# A minibinder for a TraR/DksA family transcriptional regulator

The binder covers a largely helical surface of a TraR/DksA family transcriptional regulator from Desulfuromonadales. Charged side chains dominate this surface, interspersed with a few nonpolar and aromatic ones. The 90-residue minibinder meets it with its second and third helices and the loop between them. All structures and outcomes described here come from computation, and none from experiment.

Target sequence: MENTIREKLRKRLLISREDLLAEVREQVSEAAELRDEGSADVADAGLTDDLREKLHLMSERQRERIFSIDAALEKLDAGTYGLCAECEEPIDVHRLEAWPEARLCVACKQEQEQREKARRGPGQGTL

Starting binder sequence: SKSKAKEMFEEIAEELEERGLKALSAMVKYFKDNPEEYKSLETLVSDMEHAFEAAEKLGEIYDAEDLEGIPKTPRDLAKMLWEAYQKAQQ

Computed backbone of the complex, before any changes:
């Protein structure tokens, strides 16, 4: 992978990360305003433990996305970015340009999906 | 034919890129070059969903009126590509 493309993808990952964190911050701020009708009071009032727990209650999707972004950034720093986490073959650049956080090639992603369907099927609800 | 389906996909990718939708264009180009890697529509839908999210995070604005004939949702775009490729194999 060319350094120019790698740095472009790094910048995109950093932007996506900041946008996600800003989205979470705005969600928390809006929740605080709805609970406390005065926004100025929120700024100086001791935020309750309830608000801190709401920060920890990021949606499952938001947590998965931040984890995937951070894993991709770690791989960029380590020089292993763009290798499939299962088979270690290069992930196509167009796939990474469409989805910089991609960890698996298409073949391995499909195998994981098939394994997840099989494990959730008839065996999980049986005693 | 497969070559006609790939020409259609290239035209879609070029239009998306002209409109600044680079993540979507990259996803269409990937499918154009590797359609046989997708064993199910669901995997293509999942990948397309990630491409739409990437475009949104980059501020790449999707102007629906200027993209007549190109679906506006990840599922519909994935389905359009998938069905065109499946027909081309007949």
């Amino acid at each position: 992978m060319e350094n120019t493309i790698r740095e472009k993808l790094r910048k995109r990952l950093l932007i996506s990360r900041e946008d996600l964190l800003a989205e979470v911050r705005e969600q928390v701020s809006e929740a605080a305003e709805l609970r406390d009708e005065g926004s100025a009071d929120v700024a100086d009032a001791g935020l309750t433990d309830d608000l801190r727990e709401k920060l920890h209650l990021m949606s499952e999707r938001q947590r998965e996305r931040i984890f995937s972004i951070d894993a991709a950034l770690e791989k960029l720093d380590a020089g292993t970015y763009g290798l499939c986490a299962e088979c270690e073959e290069p992930i196509d650049v167009h796939r990474l340009e469409a989805w910089p956080e991609a960890r698996l090639c298409v073949a391995c992603k499909q195998e994981q999906e098939q394994r997840e369907k099989a494990r959730r099927g008839p065996g999980q609800g049986t005693l | 034919s497969k070559s006609k389906a790939k020409e259609m996909f290239e035209e879609i990718a070029e239009e998306l890129e002209e409109r600044g939708l680079k993540a979507l264009s990259a996803m269409v180009k990937y499918f154009k070059d590797n359609p046989e890697e997708y064993k199910s529509l669901e995997t293509l839908v999942s990948d397309m969903e990630h491409a739409f999210e990437a475009a949104e995070k980059l501020g790449e604005i999707y102007d629906a009126e200027d993209l007549e004939g190109i679906p506006k949702t990840p599922r519909d775009l994935a389905k359009m590509l998938w069905e065109a490729y499946q027909k081309a194999q007949q």

Each candidate is made from the incumbent, the best design so far, and is compared with it. Changes are always to the binder.

## The patch around target Arg95 and Lys109

The first candidate changes aspartate 47 to valine, which is predicted to be very harmful. In the incumbent, Asp47 on helix 3 forms salt bridges with the target's Arg95 and Lys109. The variant has no reliable bound structure to inspect, but valine cannot pair with either charge, and that loss is the likely cause.

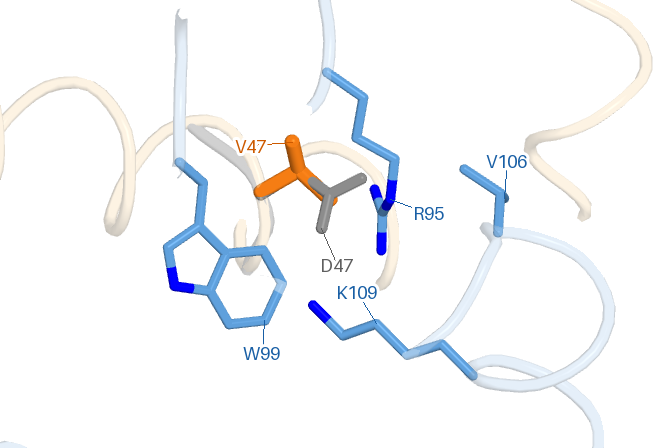
Aspartate 47 to valine, overlaid on the incumbent's pose near target Arg95, Trp99, Val106 and Lys109, with the old side chain gray, the new one orange and target residues blue. Dashes in these pictures mark polar contacts in a single prediction; the text goes by what most predictions agree on, which may be fewer bonds.

Next door, serine 46 to proline is also predicted to do great harm. Ser46 hydrogen bonds to target Lys109, and without it the binder cannot be placed with confidence. Proline lacks both the hydroxyl and the backbone amide hydrogen, so it may distort helix 3 as well as remove the bond.

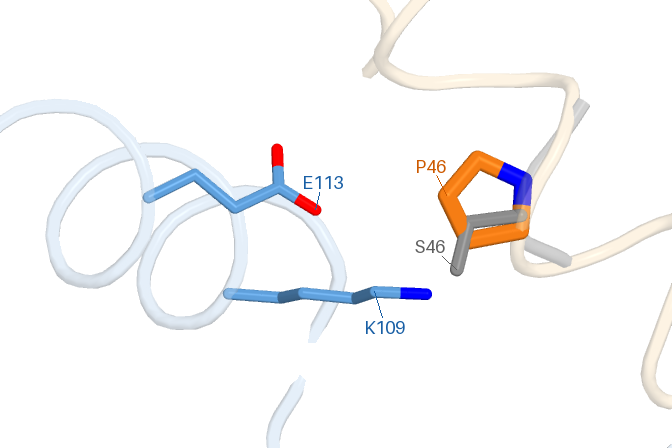
Serine 46 to proline, overlaid on the incumbent's pose beside target Lys109 and Glu113.

## Binder helix 2 and the following loop

Aspartate 33 to glutamate, together with serine 40 to alanine, is predicted to be strongly harmful. Asp33 on helix 2 only grazes target His94, and Ser40 in the loop only grazes target Gln110. Such faint contacts do not explain why the modelled complex becomes unreliable.

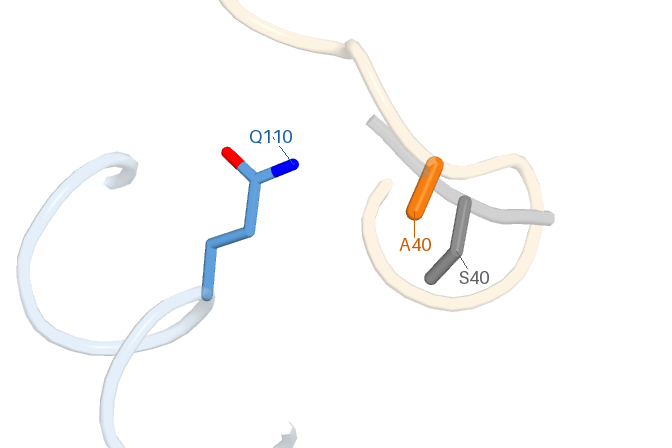
Serine 40 to alanine, near target Gln110.

A candidate pairing lysine 29 to arginine with tyrosine 38 to methionine is predicted to be very harmful. In the incumbent, Lys29 lies against target His94 and Tyr38 against target Val106; the variant yields no dependable pose. Arginine keeps the charge, whereas methionine replaces a rigid ring with a flexible chain, but their effects cannot be separated.

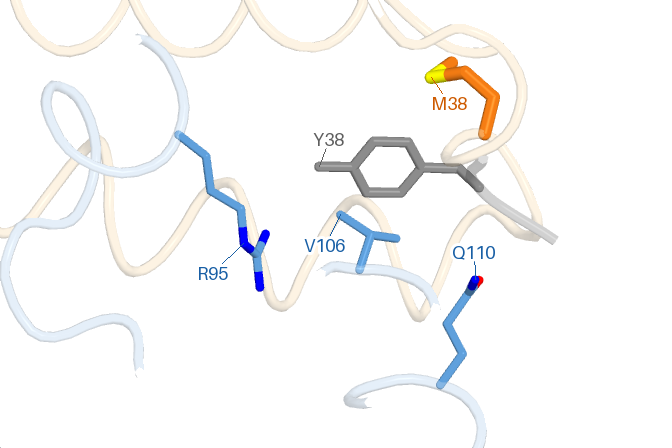
Tyrosine 38 to methionine, overlaid on the incumbent's pose near target Arg95, Val106 and Gln110.

For tyrosine 38 to phenylalanine with serine 40 to asparagine, the prediction is severe harm. The placement is again uncertain, even though a ring remains available for target Val106. Either the tyrosine hydroxyl or the serine near target Gln110 might help shape the loop.

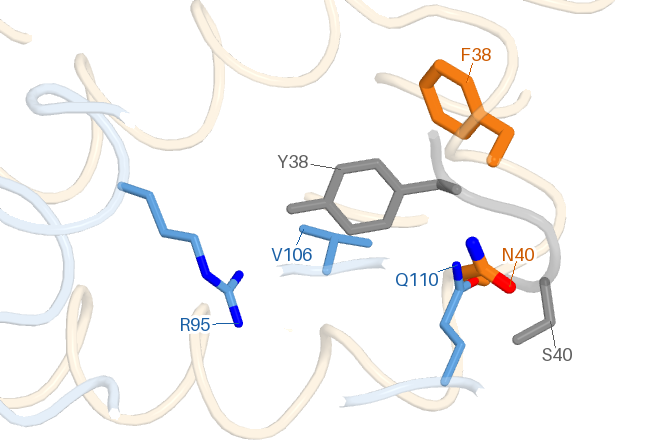
Tyrosine 38 to phenylalanine and serine 40 to asparagine, overlaid on the incumbent's pose near target Arg95, Val106 and Gln110.

Tyrosine 30 to phenylalanine, combined with lysine 39 to threonine, is predicted to be helpful. Phe30 sits against the same target residues as the tyrosine did, Asp92, His94, Arg95 and Val106, suggesting that the hydroxyl is dispensable. Thr39 keeps the backbone hydrogen bond to target Gln110 and adds a side-chain bond where lysine merely rested against it. The backbone of binder Ser40 now bonds to Gln110 too. A better-anchored loop is a plausible explanation, though neither change is tested alone. This candidate becomes the incumbent.

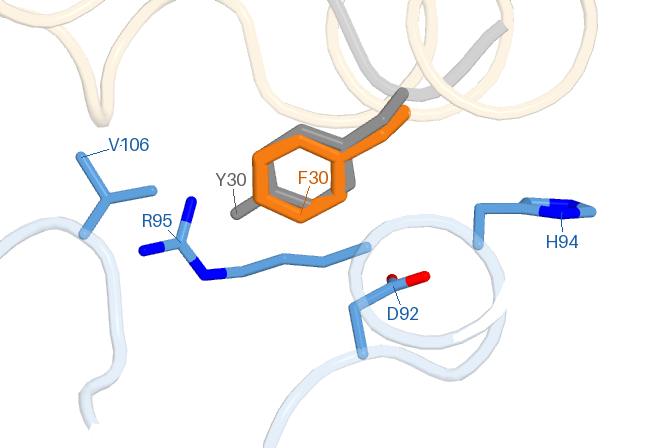
Tyrosine 30 to phenylalanine, among target Asp92, His94, Arg95 and Val106.

Aspartate 33 to asparagine is predicted to be harmless, with no real gain. Both side chains just brush target His94, so the negative charge appears to matter little at this edge. The incumbent keeps Asp33.

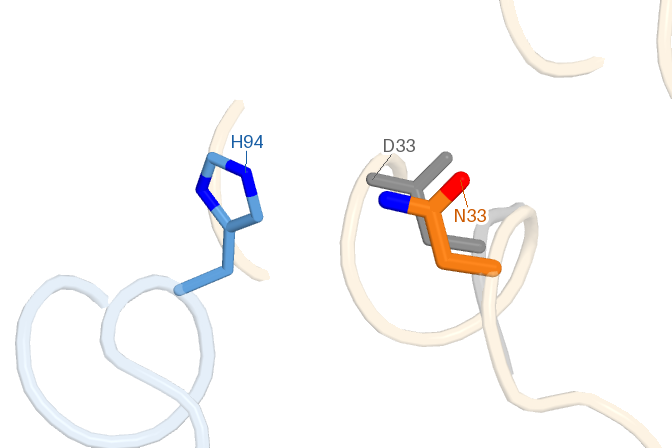
Aspartate 33 to asparagine, near target His94.

## The surface around target His94, Trp99 and Val106

Changing histidine 50 to aspartate is predicted to be very harmful. In the incumbent, His50 on helix 3 rests against target Trp99 and hydrogen bonds to the backbone of target Leu127. Asp50 still touches Trp99 and gains a salt bridge with target Lys109, but loses the hydrogen bond. Elsewhere, binder Ala23 settles against target Ala98, and binder Glu53 against target Arg65. These additions do not compensate, perhaps because a carboxylate suits the tryptophan less well than a ring does and crowds the negative charge of binder Asp47.

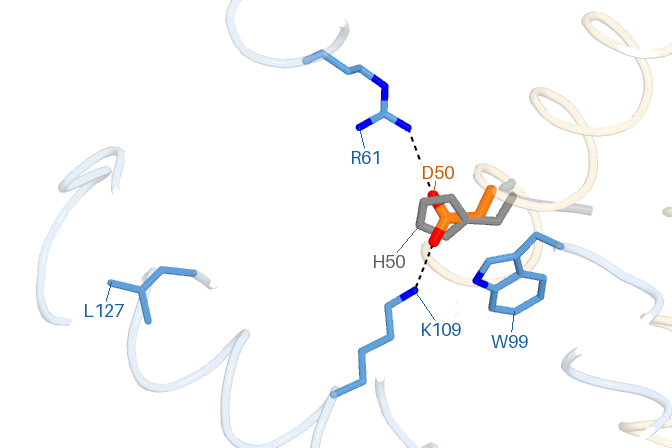
Histidine 50 to aspartate, with target Arg61, Trp99, Lys109 and Leu127.

The next candidate carries alanine 23 to glutamate, lysine 29 to glutamate and phenylalanine 30 to aspartate, and is predicted to be highly harmful. No credible complex emerges. Ala23 lies at the fringe of target Arg12, Glu97 and Ala98, while Lys29 and Phe30 flank target His94. The new acids may be repelled by target Asp92 and Glu97, and the ring at position 30 is gone as well.

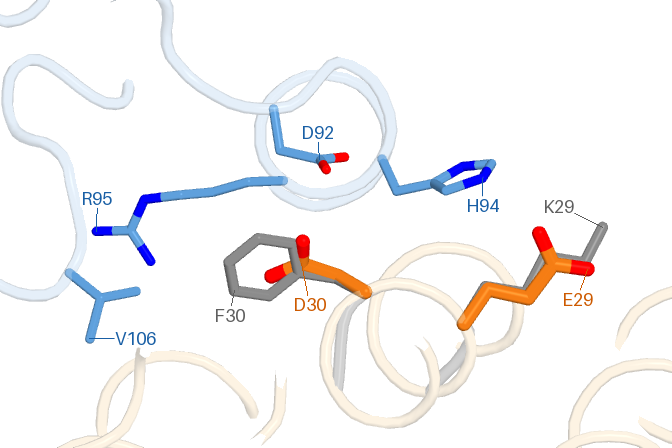
Phenylalanine 30 to aspartate and lysine 29 to glutamate, overlaid on the incumbent's pose near target Asp92, His94, Arg95 and Val106.

Great harm is also predicted for methionine 27 to isoleucine with lysine 29 to methionine. The original residues contact target Ala98 and His94, respectively, and the variant's position is unresolved. Branched isoleucine may fit poorly in methionine's place, or the lysine's charge may be missed.

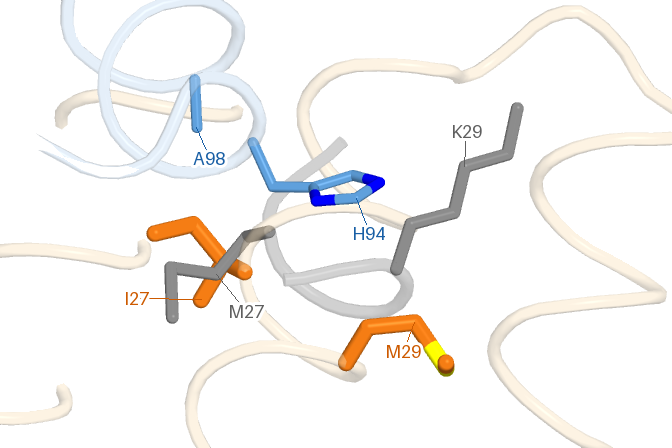
Methionine 27 to isoleucine and lysine 29 to methionine, beside target His94 and Ala98.

Glutamate 37 to leucine plus alanine 54 to isoleucine is predicted to be very harmful. In the loop, Leu37 preserves the contact with target Val106 and the backbone hydrogen bond to target Gln110. On helix 3, Ala54 skims target Arg12 and Ala98, whereas Ile54 presses against target Pro100, and binder Lys57 now reaches target Ser16. The contacts offer no clear reason for the decline.

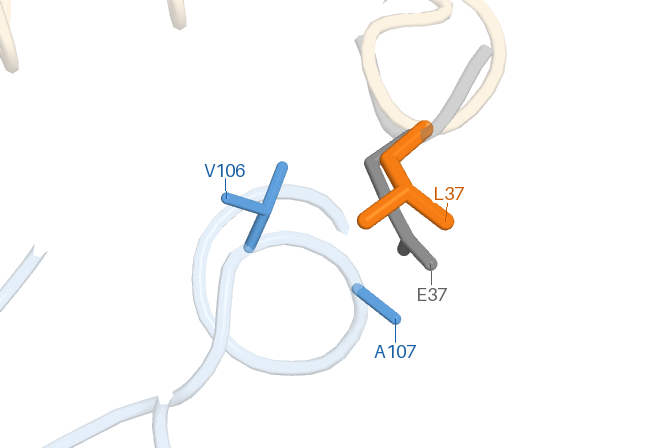
Glutamate 37 to leucine, beside target Val106 and Ala107.

Taken together, tyrosine 38 to lysine, threonine 43 to serine and histidine 50 to glutamine are predicted to be severely harmful. The changes remove the rings facing target Val106 and Trp99, and trim Thr43, which lies against target Gln110 and Glu113 and hydrogen bonds to both. With no trustworthy pose, the damage cannot be assigned to one change.

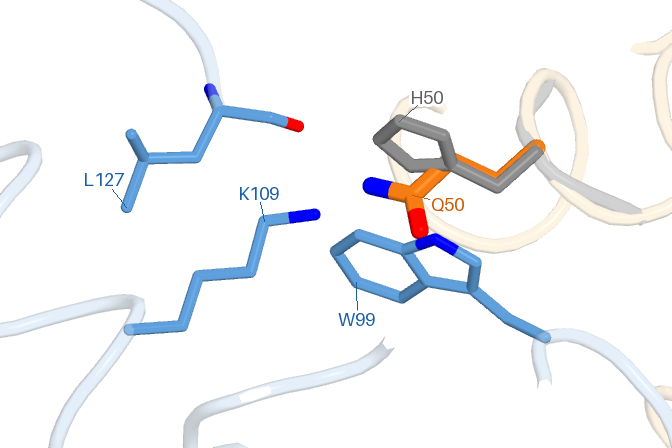
Histidine 50 to glutamine, overlaid on the incumbent's pose near target Trp99, Lys109 and Leu127.

On its own, phenylalanine 30 to arginine is predicted to be very harmful. The ring nestles among target Asp92, His94, Arg95 and Val106, and with arginine the binder finds no convincing position. Although arginine could in principle pair with Asp92, it also brings positive charge near Arg95. Since tyrosine and phenylalanine both fit, this site seems to prefer an uncharged ring.

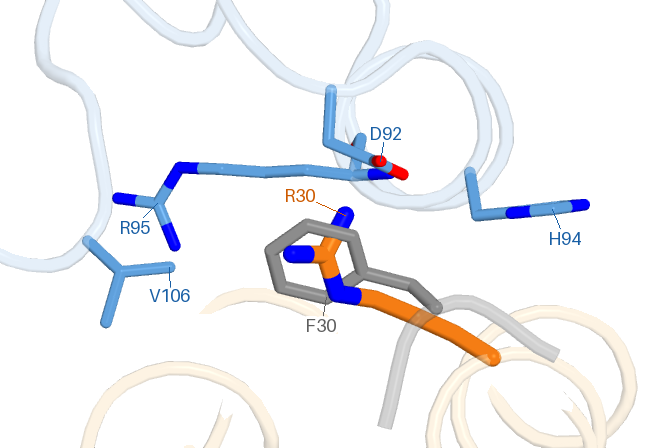
Phenylalanine 30 to arginine, among target Asp92, His94, Arg95 and Val106.

## The target's N-terminal helix

Leucine 58 to phenylalanine is predicted to be harmless but no improvement. The ring, on helix 3, keeps leucine's contact with target Arg12 and extends to target Pro100. Binder Glu60 gains a salt bridge with Arg12, while binder Ser40 loses its backbone bond to target Gln110. Extra bulk appears to be tolerated without reward, and Leu58 stays.

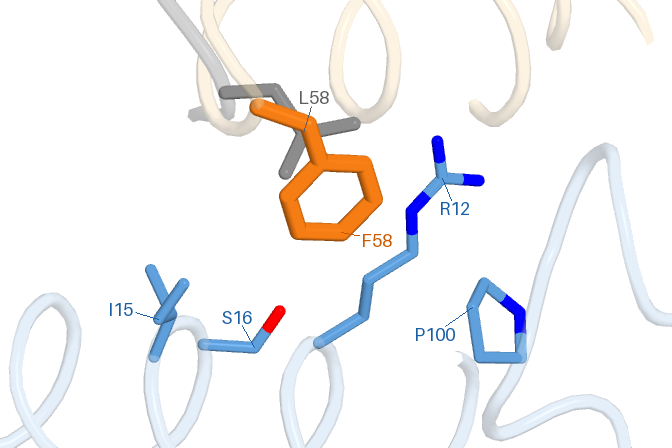
Leucine 58 to phenylalanine, with target Arg12, Ile15, Ser16 and Pro100.

Alanine 23 to methionine, lysine 32 to arginine and lysine 57 to arginine are jointly predicted to be helpful. Met23 reaches firmly to target Arg12, Ala98 and Pro100, where alanine made only glancing contacts. Arg32 just brushes target His94, whereas the lysine had no steady partner. Lys57 sat near the like charge of target Arg65; Arg57 still does, but also lies along target Asp19 and Leu20 and forms salt bridges with Asp19 and Glu23. Binder Leu58 gains contact with target Ile15. Fuller packing and charge pairing probably contribute, although no change is isolated. All three pass into the new incumbent.

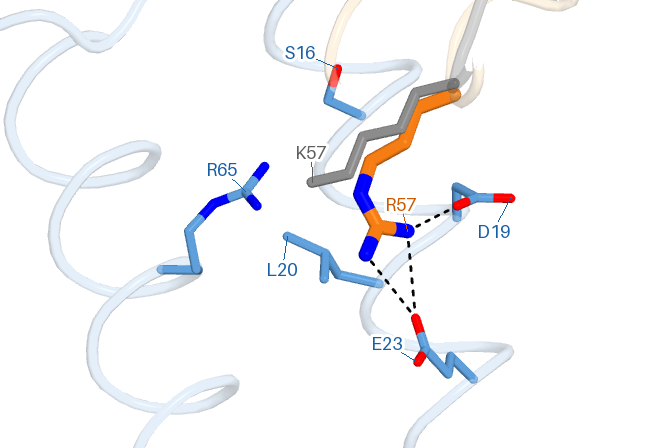
Lysine 57 to arginine, with target Ser16, Asp19, Leu20, Glu23 and Arg65.

Leucine 58 to asparagine is predicted to be helpful. Asn58 retains leucine's contacts with target Arg12 and Ile15, and adds hydrogen bonds to the Arg12 backbone and to target Ser16. Binder Arg57 is also no longer close to target Arg65. The amide seems to satisfy polar groups that neither leucine nor phenylalanine can, and the change is kept.

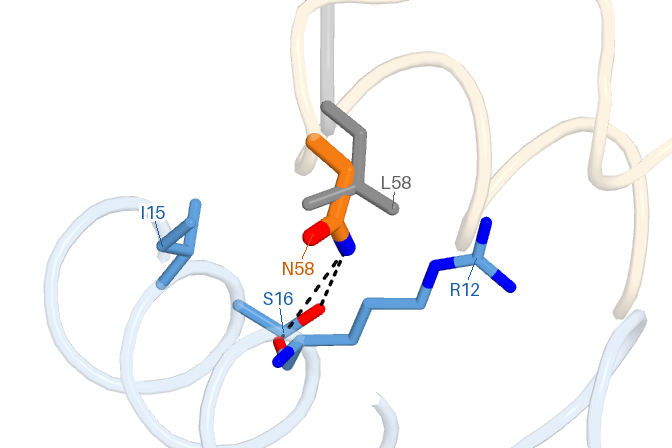
Leucine 58 to asparagine, beside target Arg12, Ile15 and Ser16.

## What this surface asks of a binder

That last candidate is the best overall. It carries Met23, Phe30, Arg32, Thr39, Arg57 and Asn58, has a confidently modelled interface, and is predicted to be far better than the start.

Final binder sequence: SKSKAKEMFEEIAEELEERGLKMLSAMVKFFRDNPEEYTSLETLVSDMEHAFEAAERNGEIYDAEDLEGIPKTPRDLAKMLWEAYQKAQQ

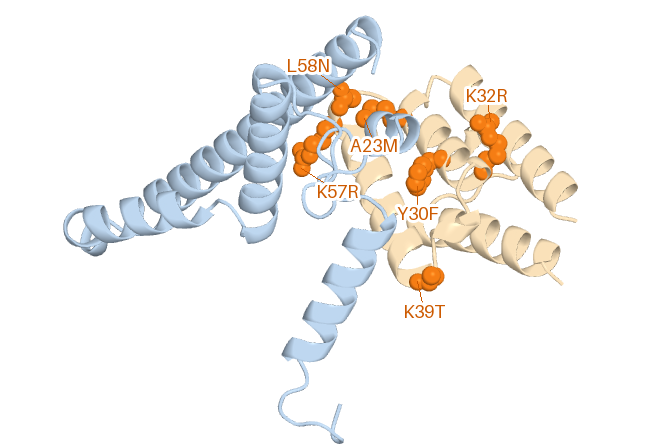
The final complex, with the target pale blue, the binder pale orange and side chains that differ from the start as orange spheres.

On binder helix 3, the predictions favor an acid at position 47 for target Arg95 and Lys109, serine at 46 beside it, and histidine at 50 against target Trp99. Binder Glu53, never varied, pairs with target Arg61 and Arg65. Toward the target's N-terminal helix, they favor a small amide at 58 and, on evidence from a combined change, arginine at 57 for target Asp19 and Glu23.

On helix 2, they favor an uncharged aromatic at 30 and, less certainly, methionine at 23 over target Ala98 and Pro100. In the loop, threonine at 39 suits target Gln110. Binder Met27, Lys29, Glu37, Tyr38, Ser40, Thr43 and Ala54 are prudent to keep, though each was changed only alongside others.

The predictions argue against proline at 46, a nonpolar replacement at 47, an acid at 50 and a charged side chain at 30. They also caution against trusting added contacts alone, since a new salt bridge or a larger hydrophobic group can accompany a much poorer modelled design.